# Side-chain changes at a nanobody interface with a RidA family protein

A helical glutamate, set between a hydrophobic patch and a neighbouring aspartate, marks the site considered here on a RidA family protein from Bacteroidota. The binder is a 112-residue nanobody, numbered sequentially along its chain rather than by an antibody convention. All structures and outcomes come from computer prediction, and none from experiment.

Target sequence: MESTSNYENRIGFSRAVRVRDIIAVSGTAPLLPNGKTASPGDAYAQTLRCFEIMADAVKDVGGDIADTVRTRIYLRQREDWTDAARAHAEFFMDVKPACTFVVVKGFIQDEWLVETELDCIVSEHQALL

Starting nanobody: EVQLVESGGGLVQAGGSLRLSCVASGITLSEFLNAWYRQPPGNERDWVATILTRRTLYADSVKGRFTVSRDNAKNTLYLQMNSLEPEDTATYYCWDGVHSIWGQGTLVTVSS

The two are predicted to dock like this:
């Protein structure tokens, strides 16, 4: 299984970047810790996995997923919208970020039905100078 | 051969507690995605709680009262239900999202 740090070093990107109170999380594929695709064929499960990875990335740079202001959900197929939206609701209903769902031609791996990204702005209590 | 078996349901008075268990056989429970759903009499199956690798998620109606947990050594998923209300009356189903398997359900009846 390939570690995140190896991939980041080879291509020159970070899982998440924080500058002051702004956090940007890179495009996220639904990978299990062992590097395999989570639940092939299941857009709901894959979307939840993407959100879990992003929540961990936000925490690693000192943020909180509750500070999310924007989510972007990329879908391989229009028919998966309802499943991905259900995952989004379960994860973000208390946050209600600005949200985009868009259908794309595909991803680097054929088993990926979804990729995601998000932005946070750290709340006043954490962003105080 | 491959199955999830729920247990721990029964009749309980409002305000009481129950702990449901879901034992997997023929597979190892996913460390990533397991959930509880419930189907009230005459209604559709509703989501209750989900356990991911490091995070748990709850429907608003059960937050603060229900706790989902997983014991990998026993290959078992749990749902601790406290402060039960008559509206919690339902058949509760265990689900493994990686293997796409449902249990047969266990009936919980909460009397007023």
């Amino acid at each position: 299984m390939e570690s995140t740090s190896n991939y980041e070093n080879r291509i020159g990107f970070s899982r998440a970047v924080r500058v002051r109170d702004i956090i940007a999380v890179s495009g996220t594929a639904p990978l299990l810790p062992n590097g395999k695709t989570a639940s092939p064929g299941d857009a709901y499960a894959q979307t939840l996995r993407c959100f879990e990875i992003m929540a961990d990335a936000v925490k690693d740079v000192g943020g909180d997923i509750a500070d999310t202001v924007r989510t972007r959900i990329y879908l391989r197929q229009r028919e998966d919208w309802t499943d991905a939206a259900r995952a989004h609701a379960e994860f973000f209903m208390d946050v209600k970020p600005a949200c985009t769902f868009v259908v794309v031609k595909g991803f680097i791996q054929d088993e990926w039905l979804v990729e995601t990204e998000l932005d946070c702005i750290v709340s006043e209590h954490q962003a105080l100078l | 051969e491959v199955q999830l078996v729920e247990s721990g349901g029964g009749l309980v008075q409002a305000g009481g507690s129950l702990r449901l268990s879901c034992v997997a056989s023929g597979i190892t429970l996913s460390e990533f995605l397991n959930a509880w759903y419930r189907q009230p009499p005459g209604n559709e199956r509703d989501w209750v709680a989900t356990i991911l690798t490091r995070r748990t998620l709850y429907a608003d109606s059960v937050k603060g009262r229900f706790t989902v947990s997983r014991d990998n050594a026993k290959n078992t998923l749990y749902l601790q239900m406290n402060s039960l209300e008559p509206e919690d009356t339902a058949t509760y189903y265990c689900w493994d999202g990686v293997h796409s398997i449902w249990g047969q359900g266990t009936l919980v009846t909460v009397s007023s």

In the starting model, CDR2 lies against the target's Leu48, Glu52, Asp56 and Phe91, CDR1 covers Ala45 and nearby residues, and CDR3 reaches Tyr44. Each mutant is made from, and compared with, the working design, meaning the best so far. All changes are in the binder.

## 1. Phe32Pro + Arg54Lys + Val98Pro

These changes are predicted to weaken binding greatly. In the working design, CDR1's Phe32 rests against the target's Leu32, Ala38, Ala45 and Arg49, CDR2's Arg54 pairs with Asp56, and CDR3's Val98 only grazes Ser39. The mutant has no reliable binding pose. Losing the ring or constraining two loops with proline could be responsible, but the effects cannot be separated.

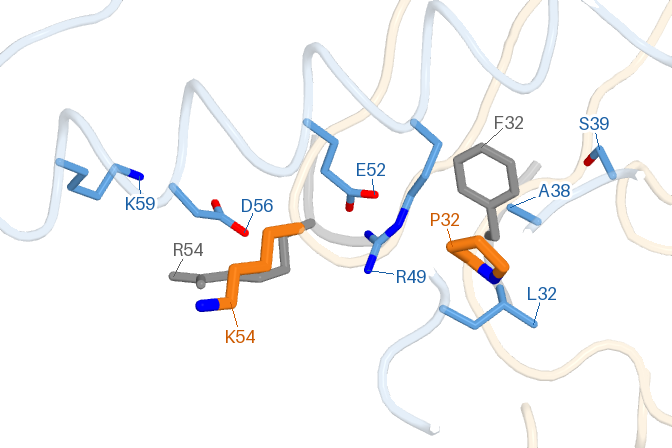
Phe32Pro and Arg54Lys near the target's Leu32, Arg49, Glu52 and Asp56, with old side chains gray, new ones orange and target residues blue. In every panel, a dashed line is a polar contact in that particular model; only those that persist from model to model count as bonds in the text.

## 2. Trp95Val

The modelled interaction gets much weaker with Trp95Val. The CDR3 tryptophan lies against the target's Tyr44, whereas the valine mutant cannot be placed with confidence. Valine is also hydrophobic, so the position may need greater bulk or a ring.

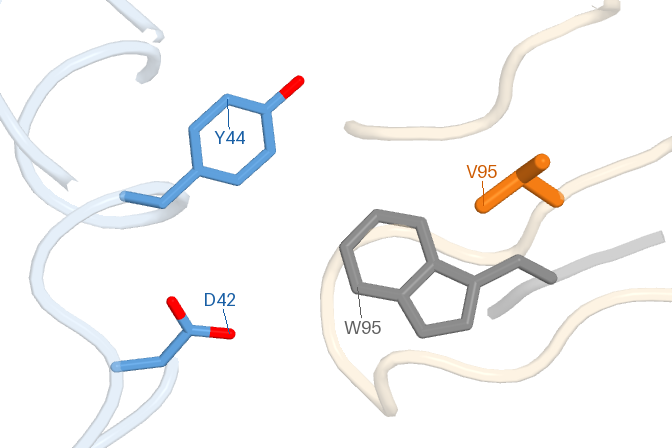
Trp95Val beside the target's Asp42 and Tyr44.

## 3. Leu57Glu

Leu57Glu is predicted to destabilize the complex severely. The CDR2 leucine contacts the target's Phe91, and no dependable pose remains after its replacement. A carboxylate probably suits neither that nonpolar ring nor the adjacent acidic Glu90.

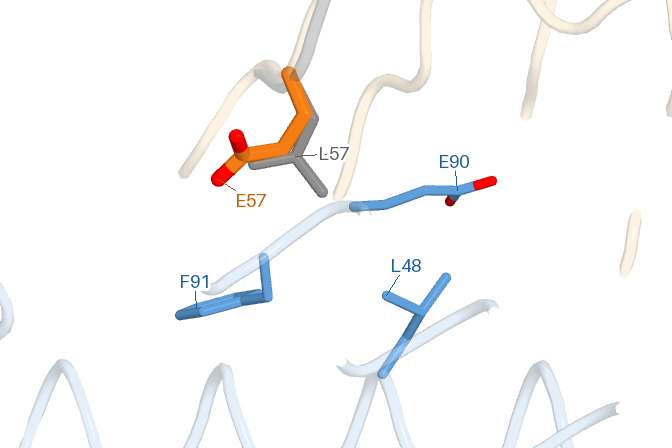
Leu57Glu, overlaid on the working design's pose, with the target's Leu48, Glu90 and Phe91.

## 4. Leu57Phe

With Leu57Phe, predicted binding weakens. Phenylalanine preserves the nonpolar character facing the target's Phe91, yet the pose becomes uncertain. Together with the glutamate result, this suggests that leucine's shape matters as well as its hydrophobicity.

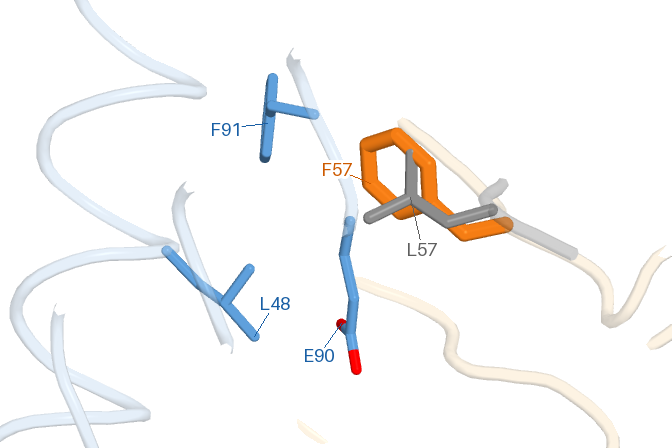
Leu57Phe near the target's Leu48, Glu90 and Phe91.

## 5. Leu33Ile + Leu52Thr + Gly97Asp

This combination makes the modelled interaction far weaker. Beforehand, CDR1's Leu33 touches the target's Ala45, CDR2's Leu52 lies on Leu48 and Glu52, and CDR3's Gly97 skims Ser39 and Asp42. The mutant finds no convincing pose. It reshapes two hydrophobic contacts and brings an acid near the target's Asp42, any of which might be costly.

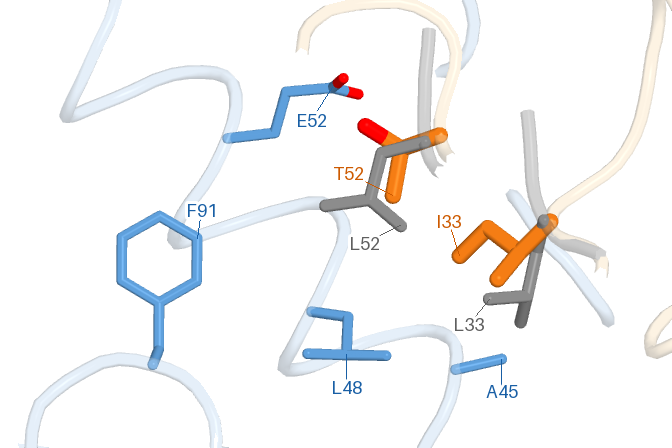
Leu33Ile and Leu52Thr, superimposed on the working design's pose, with the target's Ala45, Leu48, Glu52 and Phe91.

## 6. Arg54Ser

Arg54Ser is predicted to strengthen binding greatly. Arginine at this CDR2 position makes a backbone hydrogen bond with the target's Glu52 and a salt bridge with Asp56. Serine keeps the backbone bond and adds hydrogen bonds to both acidic residues in place of the salt bridge.

The neighbours adjust too. The binder's Arg55 gains a backbone hydrogen bond with the target's Glu52 and Leu57 now touches Glu90, while Thr53 gives up one bond to Glu52. Replacing arginine may let the loop settle better against the helix. This mutant becomes the working design.

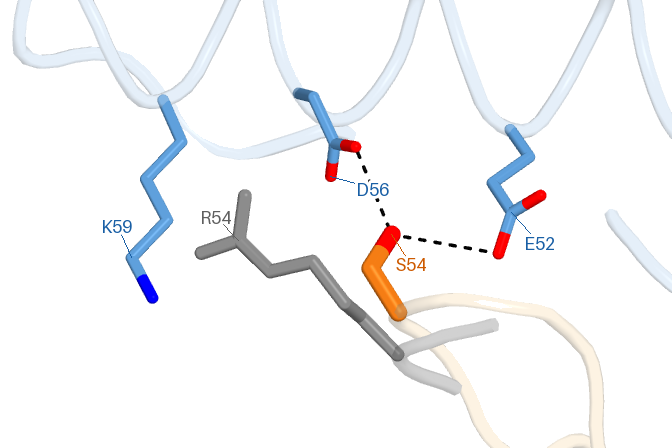
Arg54Ser with the target's Glu52, Asp56 and Lys59.

## 7. Arg55Tyr + Val98Glu + Ser100Lys

Together these changes are predicted to stabilize the complex. In CDR2, Tyr55 retains the backbone hydrogen bond with the target's Glu52 and the packing against Ala55, but lacks arginine's salt bridge to Asp56 and hydrogen bond to the Ala55 backbone.

In CDR3, Glu98 loses valine's faint touch on the target's Ser39. Lys100, replacing a serine with no lasting contact, lies against the target's Asp42 and forms a salt bridge with it. That charge pair is a plausible contributor, although no change is tested alone. All three enter the working design.

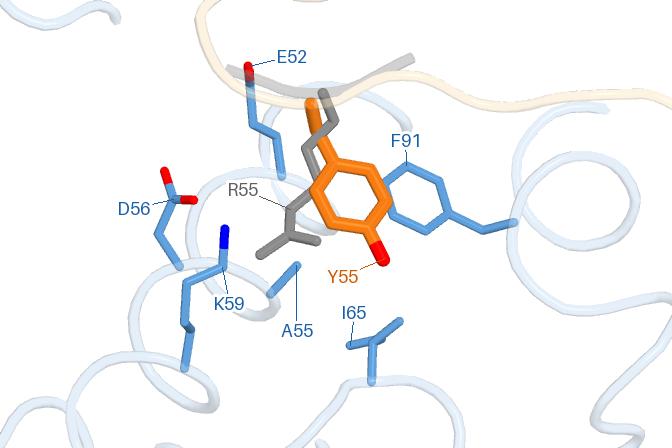
Arg55Tyr among the target's Glu52, Ala55, Asp56 and Phe91.

## 8. Leu52Ile + Thr53Val + Tyr55Thr

The modelled interaction gets weaker with these three CDR2 changes. Ile52 keeps leucine's contacts with the target's Leu48, Glu52 and Phe91, and Val53 adds packing against Pro33, Arg49 and Glu52. Thr55 leaves the target's Ala55 to touch Phe91 and make an extra hydrogen bond to Glu52.

Meanwhile the binder's Ser54 loses its bond to the target's Asp56. Three β-branched residues may seat the loop less well despite the added contacts.

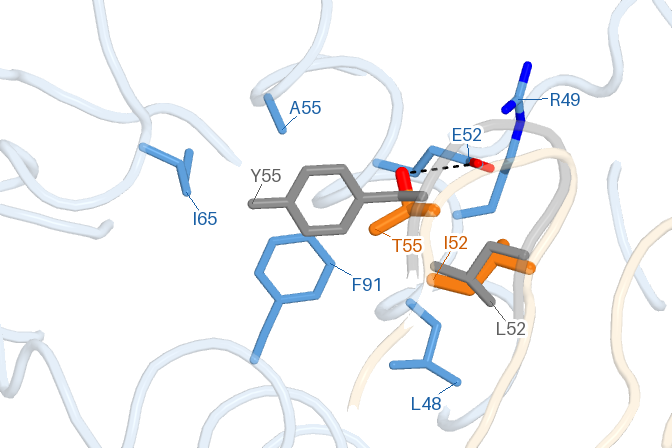
Leu52Ile and Tyr55Thr with the target's Leu48, Glu52, Ala55 and Phe91.

## 9. Phe32Trp

Phe32Trp leaves predicted binding essentially unchanged. The larger CDR1 ring still meets the target's Leu32, Ala38, Ala45 and Arg49, although both it and the binder's Leu52 lose contact with Leu48. This surface apparently accepts either aromatic residue, and phenylalanine stays.

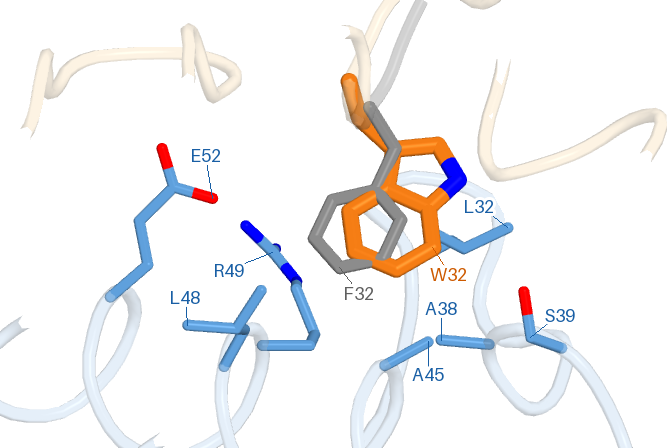
Phe32Trp against the target's Leu32, Ala38, Ala45, Leu48 and Arg49.

## 10. Leu33His + Asn34Thr + Ser54Arg

This mutant is predicted to destabilize the complex. In CDR1, His33 keeps leucine's contact with the target's Ala45 but not with Leu48, and position 34 makes no persistent contact either way. Arg54 trades serine's hydrogen bonds for a salt bridge with the target's Asp56 and comes close to the like-charged Lys59.

The binder's Thr53 and Tyr55 gain hydrogen bonds to the target's Glu52 and Asp56, respectively, but Tyr55 loses its backbone bond and Trp95 leaves Tyr44. The outcome agrees with the earlier preference for serine over arginine, though the CDR1 changes may contribute.

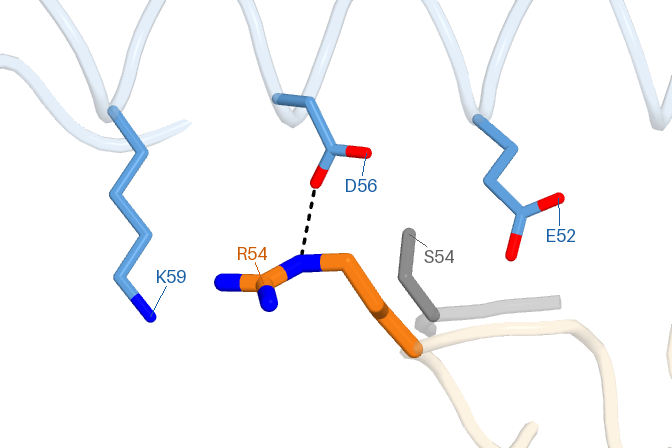
Ser54Arg beside the target's Glu52, Asp56 and Lys59.

## 11. Leu52Ser + Tyr55Gly + Leu57Arg

Predicted binding weakens sharply with this set. It removes the CDR2 side chains covering the target's Leu48, Ala55, Glu90 and Phe91, and leaves no trustworthy pose. Any attraction between the new arginine and the target's Glu90 seems unable to offset the combined loss of packing.

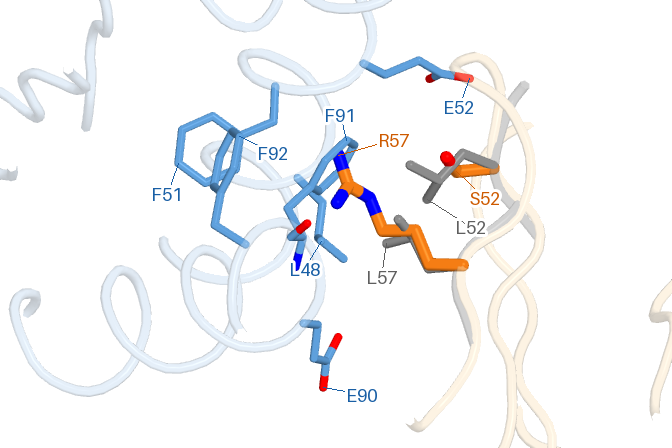
Leu57Arg and Leu52Ser, laid over the working design's pose, with the target's Leu48, Glu52, Glu90 and Phe91.

## 12. Leu52Asn

On its own, Leu52Asn makes the modelled interaction much weaker. The leucine sits against the target's Leu48, Glu52 and Phe91, while the asparagine mutant has no well-defined pose. Since the two side chains are similar in size, the likely problem is a polar amide in a largely nonpolar setting.

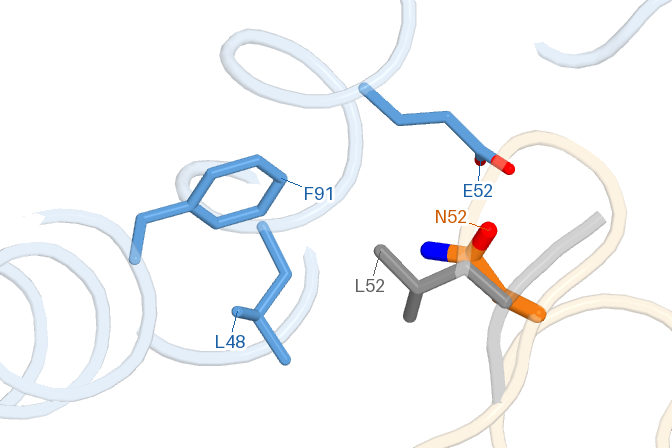
Leu52Asn, overlaid on the working design's pose, with the target's Leu48, Glu52 and Phe91.

## 13. Thr50His

Thr50His is predicted to weaken binding. The CDR2 threonine hardly reaches the target's Glu90, whereas histidine hydrogen-bonds to both Glu90 and Tyr44. The binder's Tyr37 and Thr53 also gain bonds, to the target's Arg86 and Glu52, but Trp95 comes away from Tyr44. The bulkier residue may disturb the surrounding fit by more than these bonds repay.

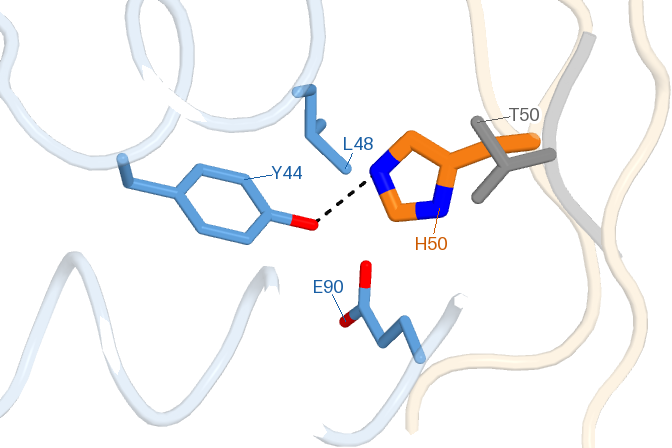
Thr50His near the target's Tyr44, Leu48 and Glu90.

## 14. Ser54Lys

The modelled interaction is about as strong with Ser54Lys as without it. Lysine keeps the backbone bond to the target's Glu52 and replaces serine's other hydrogen bonds with packing and a salt bridge at Asp56. The binder's Thr53 regains a bond to Glu52.

Length and positive charge are therefore tolerated here, which suggests that arginine's drawback lies in its broad guanidinium group. Serine is retained.

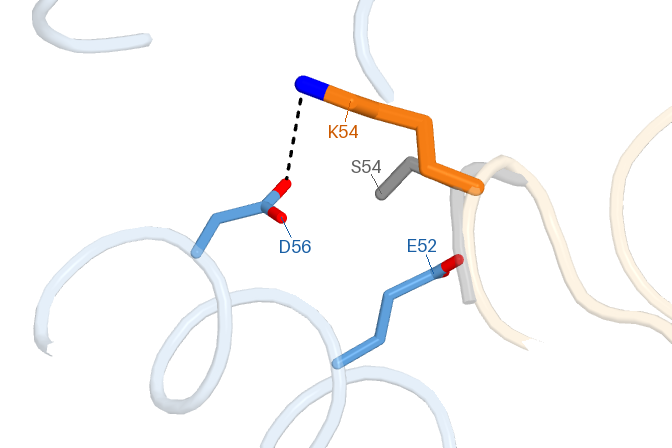
Ser54Lys with the target's Glu52 and Asp56.

## 15. Leu52His

Leu52His is predicted to destabilize the complex markedly. Leucine's contacts with the target's Leu48, Glu52 and Phe91 give way to an uncertain pose. Histidine could in principle bond to the glutamate, but, like asparagine, it appears too polar for this spot.

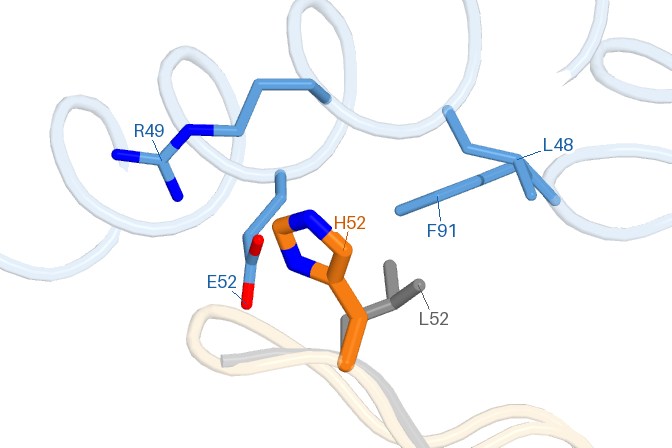
Leu52His, superimposed on the working design's pose, with the target's Leu48, Arg49, Glu52 and Phe91.

## 16. Leu33Phe + Leu52Val + Leu57Tyr

The modelled interaction gets far weaker when these three leucines are replaced. They span the target's surface from Ala45 and Leu48 to Glu90 and Phe91, and the mutant cannot be positioned reliably. The replacements remain largely hydrophobic, so shape is the likelier problem, though no single position can be blamed.

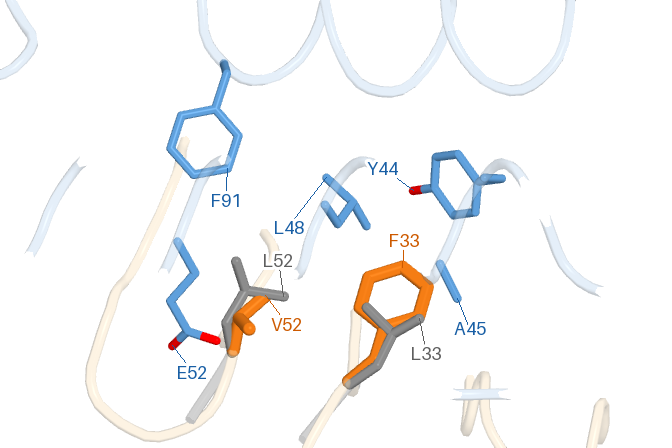
Leu33Phe and Leu52Val, laid over the working design's pose, with the target's Ala45, Leu48, Glu52 and Phe91.

## 17. Trp95Tyr

Trp95Tyr has no appreciable effect on predicted binding. Tyrosine does not maintain tryptophan's contact with the target's Tyr44, so that contact alone cannot explain the loss seen with valine. An aromatic residue may instead help support CDR3. Tryptophan stays.

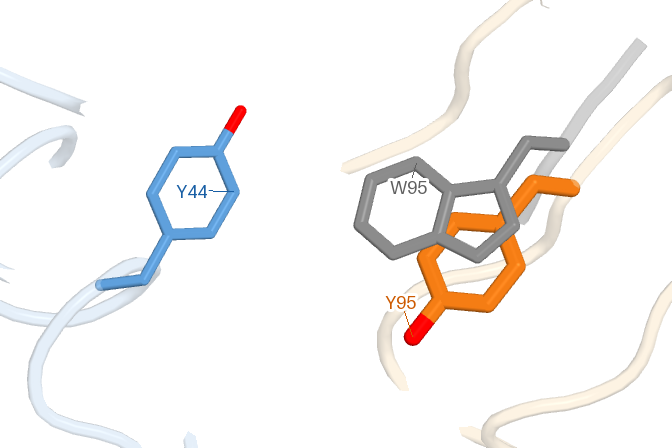
Trp95Tyr beside the target's Tyr44.

## The final design

The best design is mutant 7, which carries Arg54Ser + Arg55Tyr + Val98Glu + Ser100Lys. It is predicted to bind much more strongly than the starting nanobody, with moderate confidence in the modelled interface.

Final nanobody: EVQLVESGGGLVQAGGSLRLSCVASGITLSEFLNAWYRQPPGNERDWVATILTSYTLYADSVKGRFTVSRDNAKNTLYLQMNSLEPEDTATYYCWDGEHKIWGQGTLVTVSS

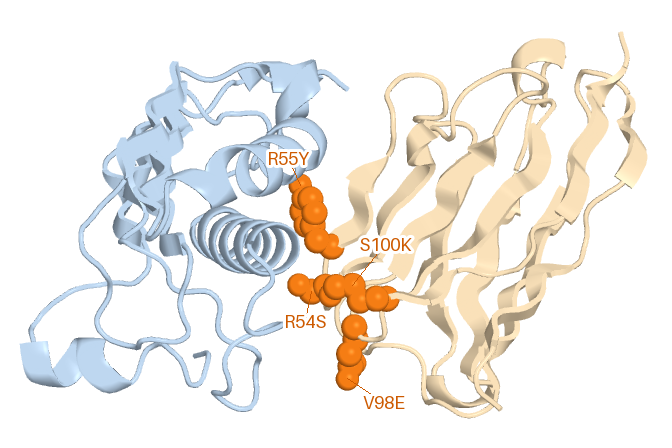
The final complex, with the target pale blue, the binder pale orange and side chains that differ from the start as orange spheres.

## What this target wants from a binder

The predictions favor a hydrophobic core over the target's Ala45, Leu48 and Phe91. Leucine is preferred at binder positions 52 and 57, and Leu33 extends that surface, although it is never changed alone. Phenylalanine or tryptophan suits position 32, and tryptophan or tyrosine suits position 95.

Beside this core, the models favor backbone hydrogen bonds from binder positions 53 to 55 to the target's Glu52, with serine or lysine at 54 facing Asp56. Tyr55 against the target's Ala55 and Lys100 against Asp42 are supported only jointly with Glu98.

The predictions argue against polar residues at binder position 52, glutamate or phenylalanine at 57, valine at 95, histidine at 50 and arginine at 54. They favor preserving the close fit of CDR2 over adding hydrogen bonds that disturb it.